The target is an OmpA-like domain-containing protein from Pasteurellaceae.

Target sequence: MIKNLAKLTAVAATSMMLAGCFSAKSINLDAPAPAVAPAPAKPAKEYTLSGDFLFDFDKSNLSAQGKSTLNRIAQELKAAGSSKVVVTGYTDRLGSAAYNLKLSQERANTAKAYLQAQGVKAKISAVGRGKANQVKACNGVSGDALKACLKPNRRVHIKAN

Starting binder sequence: SSDDEERIEELVELANRMRDEIPEEDSDAEDMFKEMMKEILRALGRGDVDEARRIYERYYRRFRRSQAQ

In silico complex, binder last:
């Protein structure tokens, strides 16, 4: 932990992985320091996961990679002592609204059930939002290219305290 | 039909807005929303768009009442 700083002066560029970097960018940003009186809440954990990675195509059963990823997330949530988790499913805009609502809800439910099976004791809410909150519009794209372009919209979001 | 599809899209948007109105710490409202969505999805699975809308409106009135207190 000893910081002999002579070598850091001219080149904060290597602010590098070098201990105690002073570029500042990744540390803080413009976020105001929280006023900490009441007792601080635990930091939230957030994950955004590709639906195509987590689930088999157009299904709500977990793929092998999906299980592996949720195992790691479950361990992180348990280590953090999280008390509440919200799992939100989203789809792309293709297909009917009813189909997308159902698929997103089923996917959120499957992720919730798997986290519980891995020992997450938090209260987990599973919400399907269908094609709400599209992150990529893909205007002017059609056919198979459209399906590929819309991939970022097919996702599961997990937020925990 | 395309009229039904528009009505379902509106319903889903209303339900999503209701979810956004629920305070993070309000477990009772969160449980109410979950039950509403189960009922809505069952009605939509039967093709009963009118019932799905009535379910939303009933639960939304209860939600508003619970928040006004």
């Amino acid at each position: 932990m000893i910081k002999n700083l002579a070598k850091l002066t001219a080149v904060a560029a290597t602010s590098m992985m070098l201990a105690g970097c002073f570029s500042a960018k990744s540390i803080n940003l413009d976020a105001p320091a929280p006023a900490v009186a009441p007792a601080p809440a635990k930091p939230a954990k957030e994950y955004t996961l590709s639906g195509d990675f987590l689930f088999d195509f157009d299904k709500s059963n977990l793929s092998a990679q999906g299980k592996s990823t949720l195992n790691r997330i479950a361990q992180e949530l348990k280590a953090a002592g999280s008390s509440k988790v919200v799992v939100t499913g989203y789809t792309d805009r293709l297909g009917s609204a009813a189909y997308n609502l159902k698929l997103s809800q089923e996917r959120a439910n499957t992720a919730k059930a798997y986290l519980q099976a891995q020992g997450v004791k938090a209260k987990i809410s599973a919400v399907g939002r269908g094609k709400a909150n599209q992150v990529k519009a893909c205007n002017g794209v059609s056919g198979d290219a459209l399906k590929a372009c819309l991939k970022p919209n097919r996702r599961v979001h997990i937020k925990a305290n | 039909s395309s009229d039904d599809e528009e009505r379902i899209e509106e319903l889903v948007e209303l339900a999503n807005r209701m979810r956004d109105e629920i305070p993070e710490e309000d477990s009772d409202a969160e449980d109410m929303f979950k039950e509403m969505m189960k009922e809505i999805l069952r009605a939509l699975g039967r093709g009963d768009v009118d019932e799905a809308r009535r379910i939303y409106e009933r639960y939304y009135r209860r939600f508003r009442r619970s928040q006004a207190q």

Every structure here is predicted, and every change in binding reflects a model's assessment of the interface rather than a measurement.

## Design 1

What happens on changing the binder's glutamate 30 to tyrosine, in helix 2?

Result: The modelled interface deteriorates sharply, and no reliable pose emerges. Glu30 forms a salt bridge with the target's Lys84 and a hydrogen bond with its Ser125. Losing that charge pairing may be the cost, and the starting design remains the incumbent.

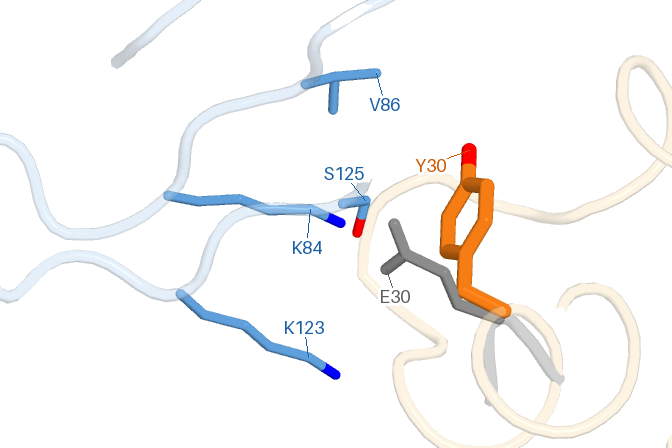
Glutamate 30 to tyrosine on the earlier pose, near Lys84 and Ser125, with the old side chain gray, the new one orange and target residues blue. Here and below, any dashes link polar atoms that lie close in one sampled model; the text counts only contacts that most of the models share.

## Design 2

How does the binder fare with glutamate 24 to valine, in the loop after helix 1?

Result: The calculation disfavors it. Val24 keeps the backbone hydrogen bond to target Lys84 but cannot form the salt bridge with target Lys159. Binder Asn16 also loses its hydrogen bond to the backbone of target Arg129.

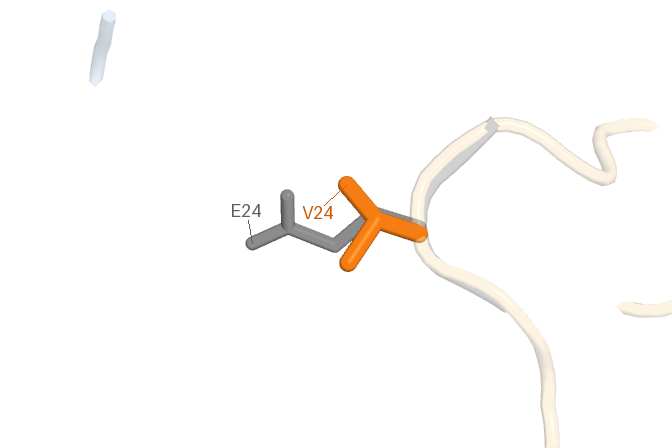
Glutamate 24 to valine, with the old binder laid onto the new pose.

## Design 3

What does asparagine 16 to arginine do in helix 1?

Result: It is strongly disfavored by the calculation, which cannot place the binder with confidence. Asn16 lies against target Arg129 and hydrogen-bonds to its backbone. A longer, positive side chain probably fits poorly beside another arginine.

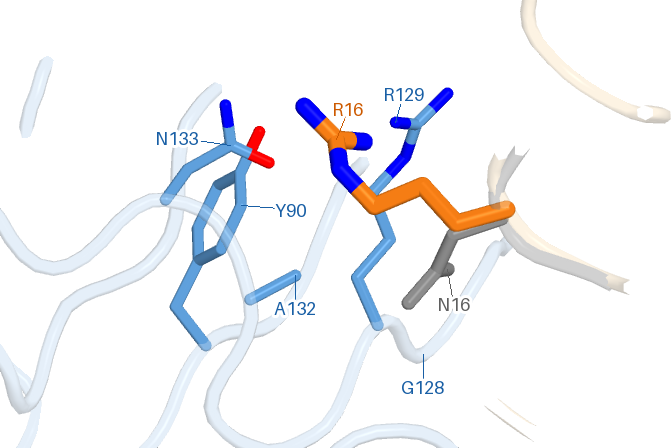
Asparagine 16 to arginine on the earlier pose, near target Arg129 and Ala132.

## Design 4

What about glutamate 30 to isoleucine?

Result: The modelled interface deteriorates greatly, leaving the pose uncertain. Isoleucine offers neither a charge for target Lys84 nor a side-chain hydrogen bond for target Ser125. Like tyrosine, it removes a salt bridge that this binder appears to rely on.

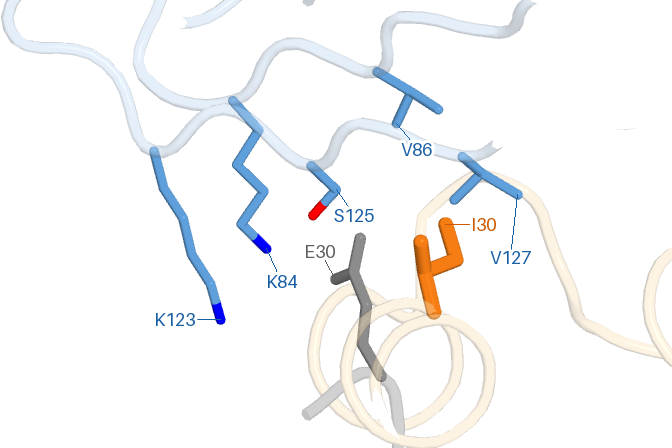
Glutamate 30 to isoleucine, near target Lys84, Val86 and Ser125.

## Design 5

How does helix 1 respond to glutamate 5 to glutamine, asparagine 16 to leucine, arginine 19 to phenylalanine and aspartate 20 to serine?

Result: The calculation heavily disfavors the set and finds no dependable pose. In the incumbent, Glu5 contacts target Ser96 and Ala97, while Asn16, Arg19 and Asp20 surround target Arg129. Removing Asn16's amide and Asp20's salt bridge may hurt, but no single mutation can be blamed.

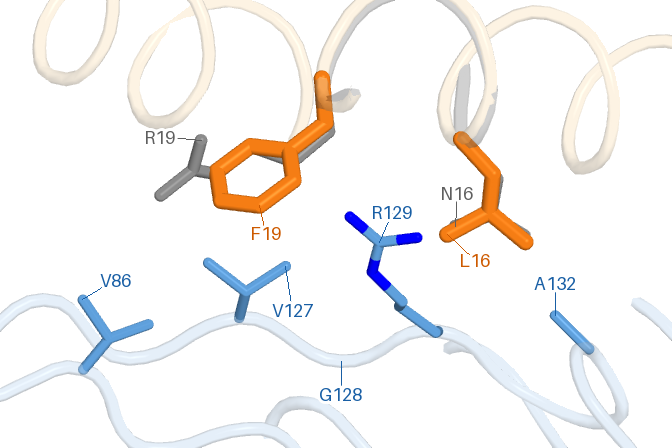
Arginine 19 to phenylalanine and asparagine 16 to leucine on the earlier pose, near target Val127 and Arg129.

## Design 6

What follows from glutamate 24 to alanine?

Result: The modelled interface deteriorates. As with valine, the backbone bond to target Lys84 survives and the salt bridge to target Lys159 disappears. That shared loss suggests the negative charge is what matters.

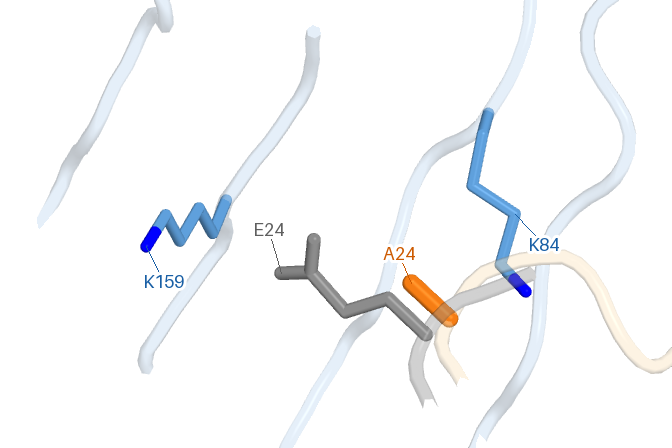
Glutamate 24 to alanine, near target Lys84 and Lys159.

## Design 7

What is the effect of glutamate 9 to tyrosine and asparagine 16 to glutamine in helix 1, with aspartate 31 to lysine and leucine 44 to tryptophan in helix 2?

Result: This design is strongly disfavored by the calculation and has no trustworthy pose. It removes the acids that pair with target Lys131 and Lys123, putting a like charge near the latter. It also lengthens the amide beside target Arg129 and enlarges a residue that grazes target Ala98 and Leu101. Any of these could contribute.

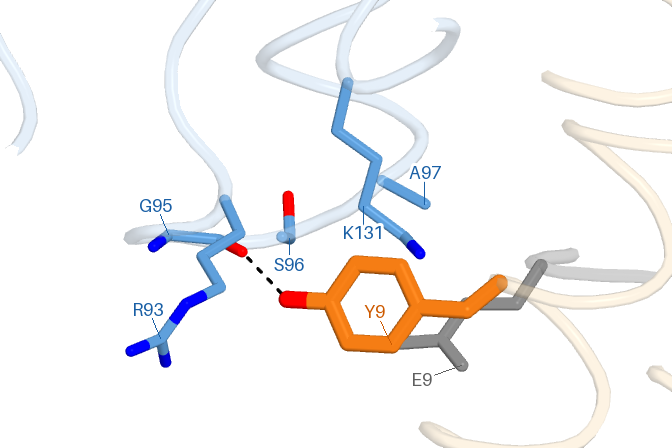
Glutamate 9 to tyrosine, near target Ala97 and Lys131.

## Design 8

What comes of combining glutamate 5 to proline, glutamate 9 to glutamine, glutamate 30 to arginine and leucine 41 to valine?

Result: The modelled interface deteriorates severely, with the binder's placement unresolved. The acids facing target Lys131 and Lys84 are gone, and proline may disturb helix 1. Valine also has less reach than Leu41, which rests in helix 2 against target Leu101, Lys102 and Gln105. These possible causes cannot be separated.

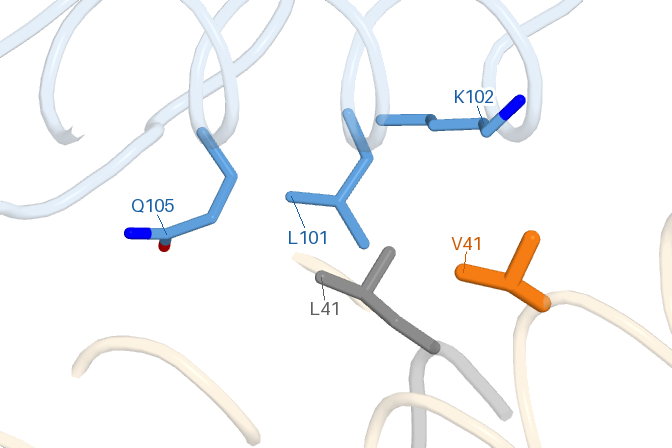
Leucine 41 to valine, near target Leu101, Lys102 and Gln105.

## Design 9

What does arginine 19 to tyrosine do in helix 1?

Result: The calculation favors it, and this design becomes the incumbent. Tyr19 lies against target Val127 and Arg129, as Arg19 does, but without bringing two positive charges together, which plausibly explains the gain. Binder Asn16 also adds hydrogen bonding to Arg129 and packing against target Ala132.

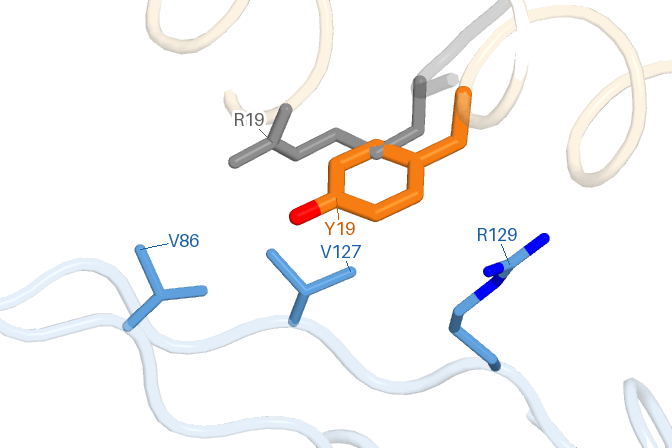
Arginine 19 to tyrosine, near target Val86, Val127 and Arg129.

## Design 10

With Tyr19 in place, how does glutamate 30 to tyrosine fare?

Result: The modelled interface deteriorates sharply. Tyr30 trades the salt bridge with target Lys84 for packing against target Val86. New polar contacts appear, including binder Asp28 with target Lys123, but binder Glu5, Glu9 and Glu24 each give up a contact. The ring alone seems unable to make up for the acid.

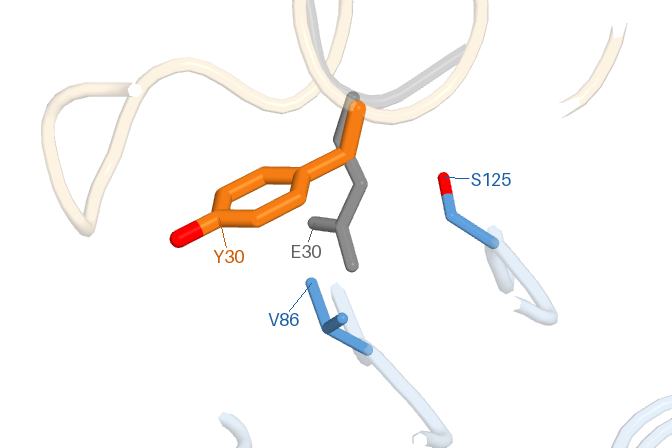
Glutamate 30 to tyrosine near target Val86 and Ser125, with the old binder laid onto the new pose.

## Design 11

What happens with leucine 44 to tryptophan by itself?

Result: The calculation strongly disfavors it and settles on no reliable pose. Leu44, in helix 2, only brushes target Ala98, so lost contacts explain little. The bulky ring may crowd the target helix or disturb the binder's own packing.

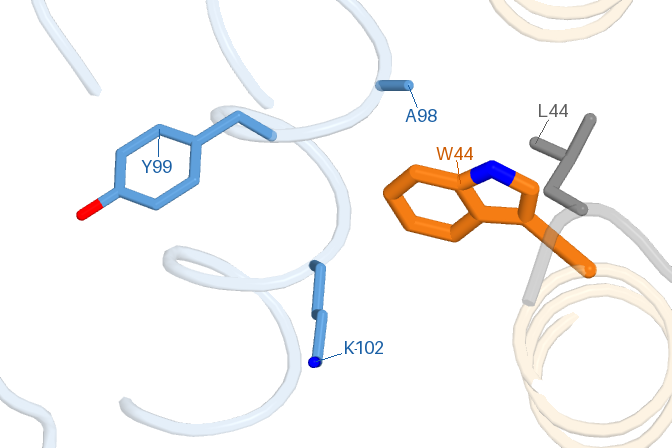
Leucine 44 to tryptophan, near target Ala98, Tyr99 and Lys102.

## Design 12

What about glutamate 9 to phenylalanine, aspartate 20 to glutamate, serine 27 to glycine and glutamate 30 to lysine together?

Result: The modelled interface deteriorates greatly, and the pose is uncertain. Lys30 puts a positive charge where Glu30 pairs with target Lys84, a plausible liability. However, the other mutations alter packing on target Ala97, lengthen the acid facing target Arg129 and may loosen helix 2, so the cause stays open.

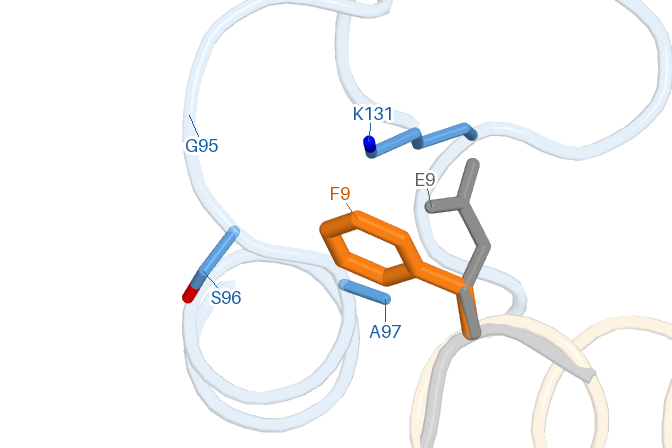
Glutamate 9 to phenylalanine on the earlier pose, near target Ala97 and Lys131.

## Design 13

How does the binder respond to alanine 15 to methionine, glutamate 30 to tyrosine, lysine 34 to glutamine and arginine 58 to glutamate?

Result: The combination is favored by the calculation and becomes the incumbent. Met15 reaches from helix 1 to target Leu101, where alanine makes no steady contact. Tyr30 gives up the Lys84 salt bridge, packs against target Val86 and hydrogen-bonds to target Lys3. In helix 2, Gln34 lies against target Ser125 and Ala126 and bonds to the latter's backbone, whereas Lys34 scarcely meets them. Position 58, in helix 3, has no steady target contact either way.

Elsewhere, binder Phe33 and Met37 gain packing on target Val127 and Gln105, respectively. Tyr30 alone is disfavored, so its companions appear to compensate for it or accommodate it, though none can be singled out.

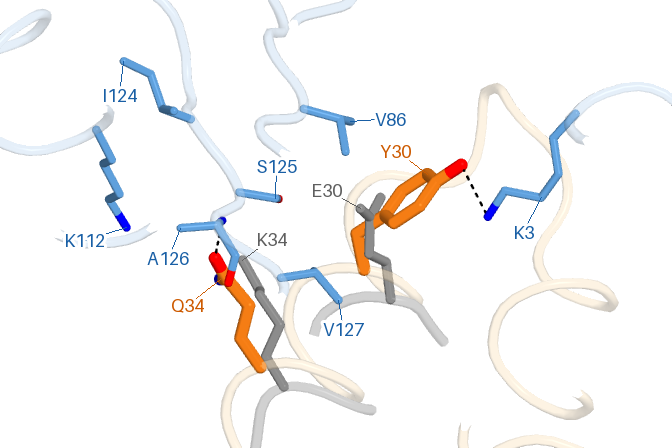
Lysine 34 to glutamine and glutamate 30 to tyrosine, near target Lys3, Val86, Ser125 and Ala126.

## Design 14

What does isoleucine 22 to arginine do in the loop?

Result: The calculation disfavors it heavily and yields no dependable pose. Ile22 hydrogen-bonds to target Lys3 through its backbone, which arginine could also do, so that contact does not explain the outcome. Added positive charge near a basic surface is one possibility.

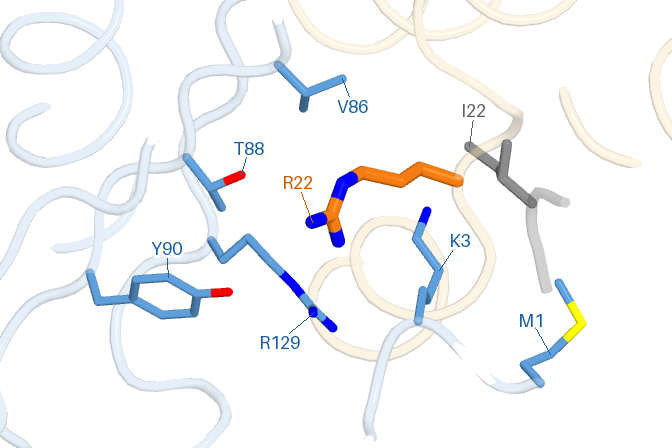
Isoleucine 22 to arginine on the earlier pose, near target Lys3, Thr88 and Arg129.

## Design 15

What follows from glutamate 5 to methionine, aspartate 20 to asparagine, glutamate 21 to arginine and aspartate 28 to methionine?

Result: The modelled interface deteriorates markedly. Met5 loses hold of target Ser96 and Ala97, and Met28 drops the salt bridge with target Lys123. Asn20 makes a hydrogen bond to target Arg129 in place of a salt bridge, while binder Asn16 loses packing and a hydrogen bond there. Position 21 stays out of steady contact. Stripping acids from a basic interface probably hurts, though each mutation's share is unknown.

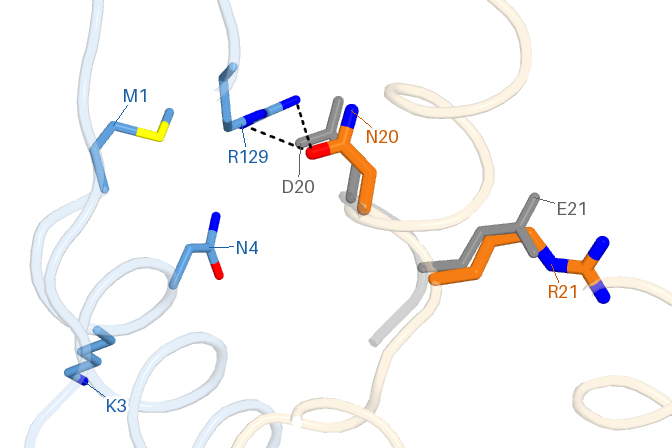
Aspartate 20 to asparagine and glutamate 21 to arginine, near target Lys3, Asn4 and Arg129.

## Design 16

What is the effect of serine 27 to aspartate, in helix 2?

Result: The modelled interface improves, and the mutation is kept. Ser27 merely rests against target Lys84, whereas Asp27 forms a salt bridge with it and packs against target Lys123. This restores the acidic partner that Lys84 loses when position 30 becomes tyrosine. That pairing plausibly outweighs the loss of binder Tyr19's hydrogen bond to target Thr88 and binder Gln34's packing on target Ala126.

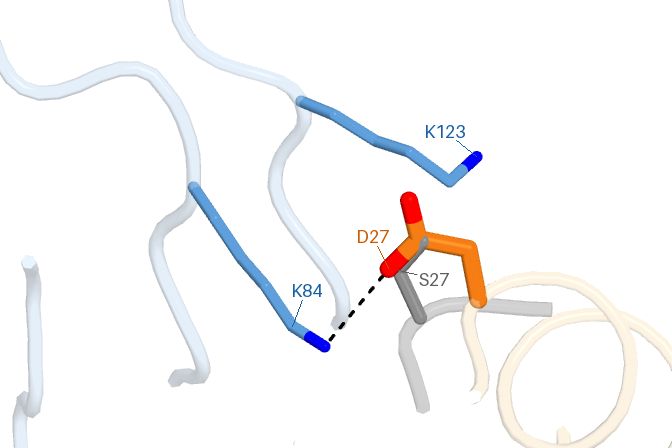
Serine 27 to aspartate, near target Lys84 and Lys123.

## What the predictions favor

Design 16 is the best overall, with a confidently modelled interface that the calculation strongly favors over the start. It carries Met15, Tyr19, Asp27, Tyr30, Gln34 and Glu58.

Final binder sequence: SSDDEERIEELVELMNRMYDEIPEEDDDAYDMFQEMMKEILRALGRGDVDEARRIYEEYYRRFRRSQAQ

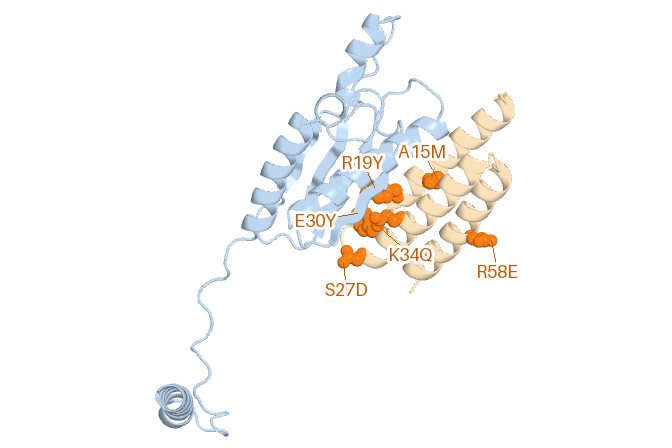
The final complex, with the target pale blue, the binder pale orange and side chains that differ from the start as orange spheres.

The predictions favor acids facing this target's basic residues. Binder Glu24 with target Lys159 and binder Asp27 with target Lys84 have support from single mutations. Binder Glu9, Asp20 and Asp31 pair with target Lys131, Arg129 and Lys123, respectively, but are only changed in groups.

Around target Arg129, the favored binder has a small amide at 16 and tyrosine at 19. Along the target's strands, binder Tyr30 and Phe33 cover Val86 and Val127, while binder Gln34 hydrogen-bonds to Ser125 and Ala126. The target helix bearing Ala97, Ala98 and Leu101 meets nonpolar side chains at binder positions 8, 12, 15, 37 and 41.

The calculation argues against arginine at binder positions 16, 19 and 22, tryptophan at 44, and removing the acid at 24. It also disfavors replacing Glu30 on its own: tyrosine there appears in a favored design only alongside other mutations, and the modelled interface improves further once target Lys84 has an acidic partner again.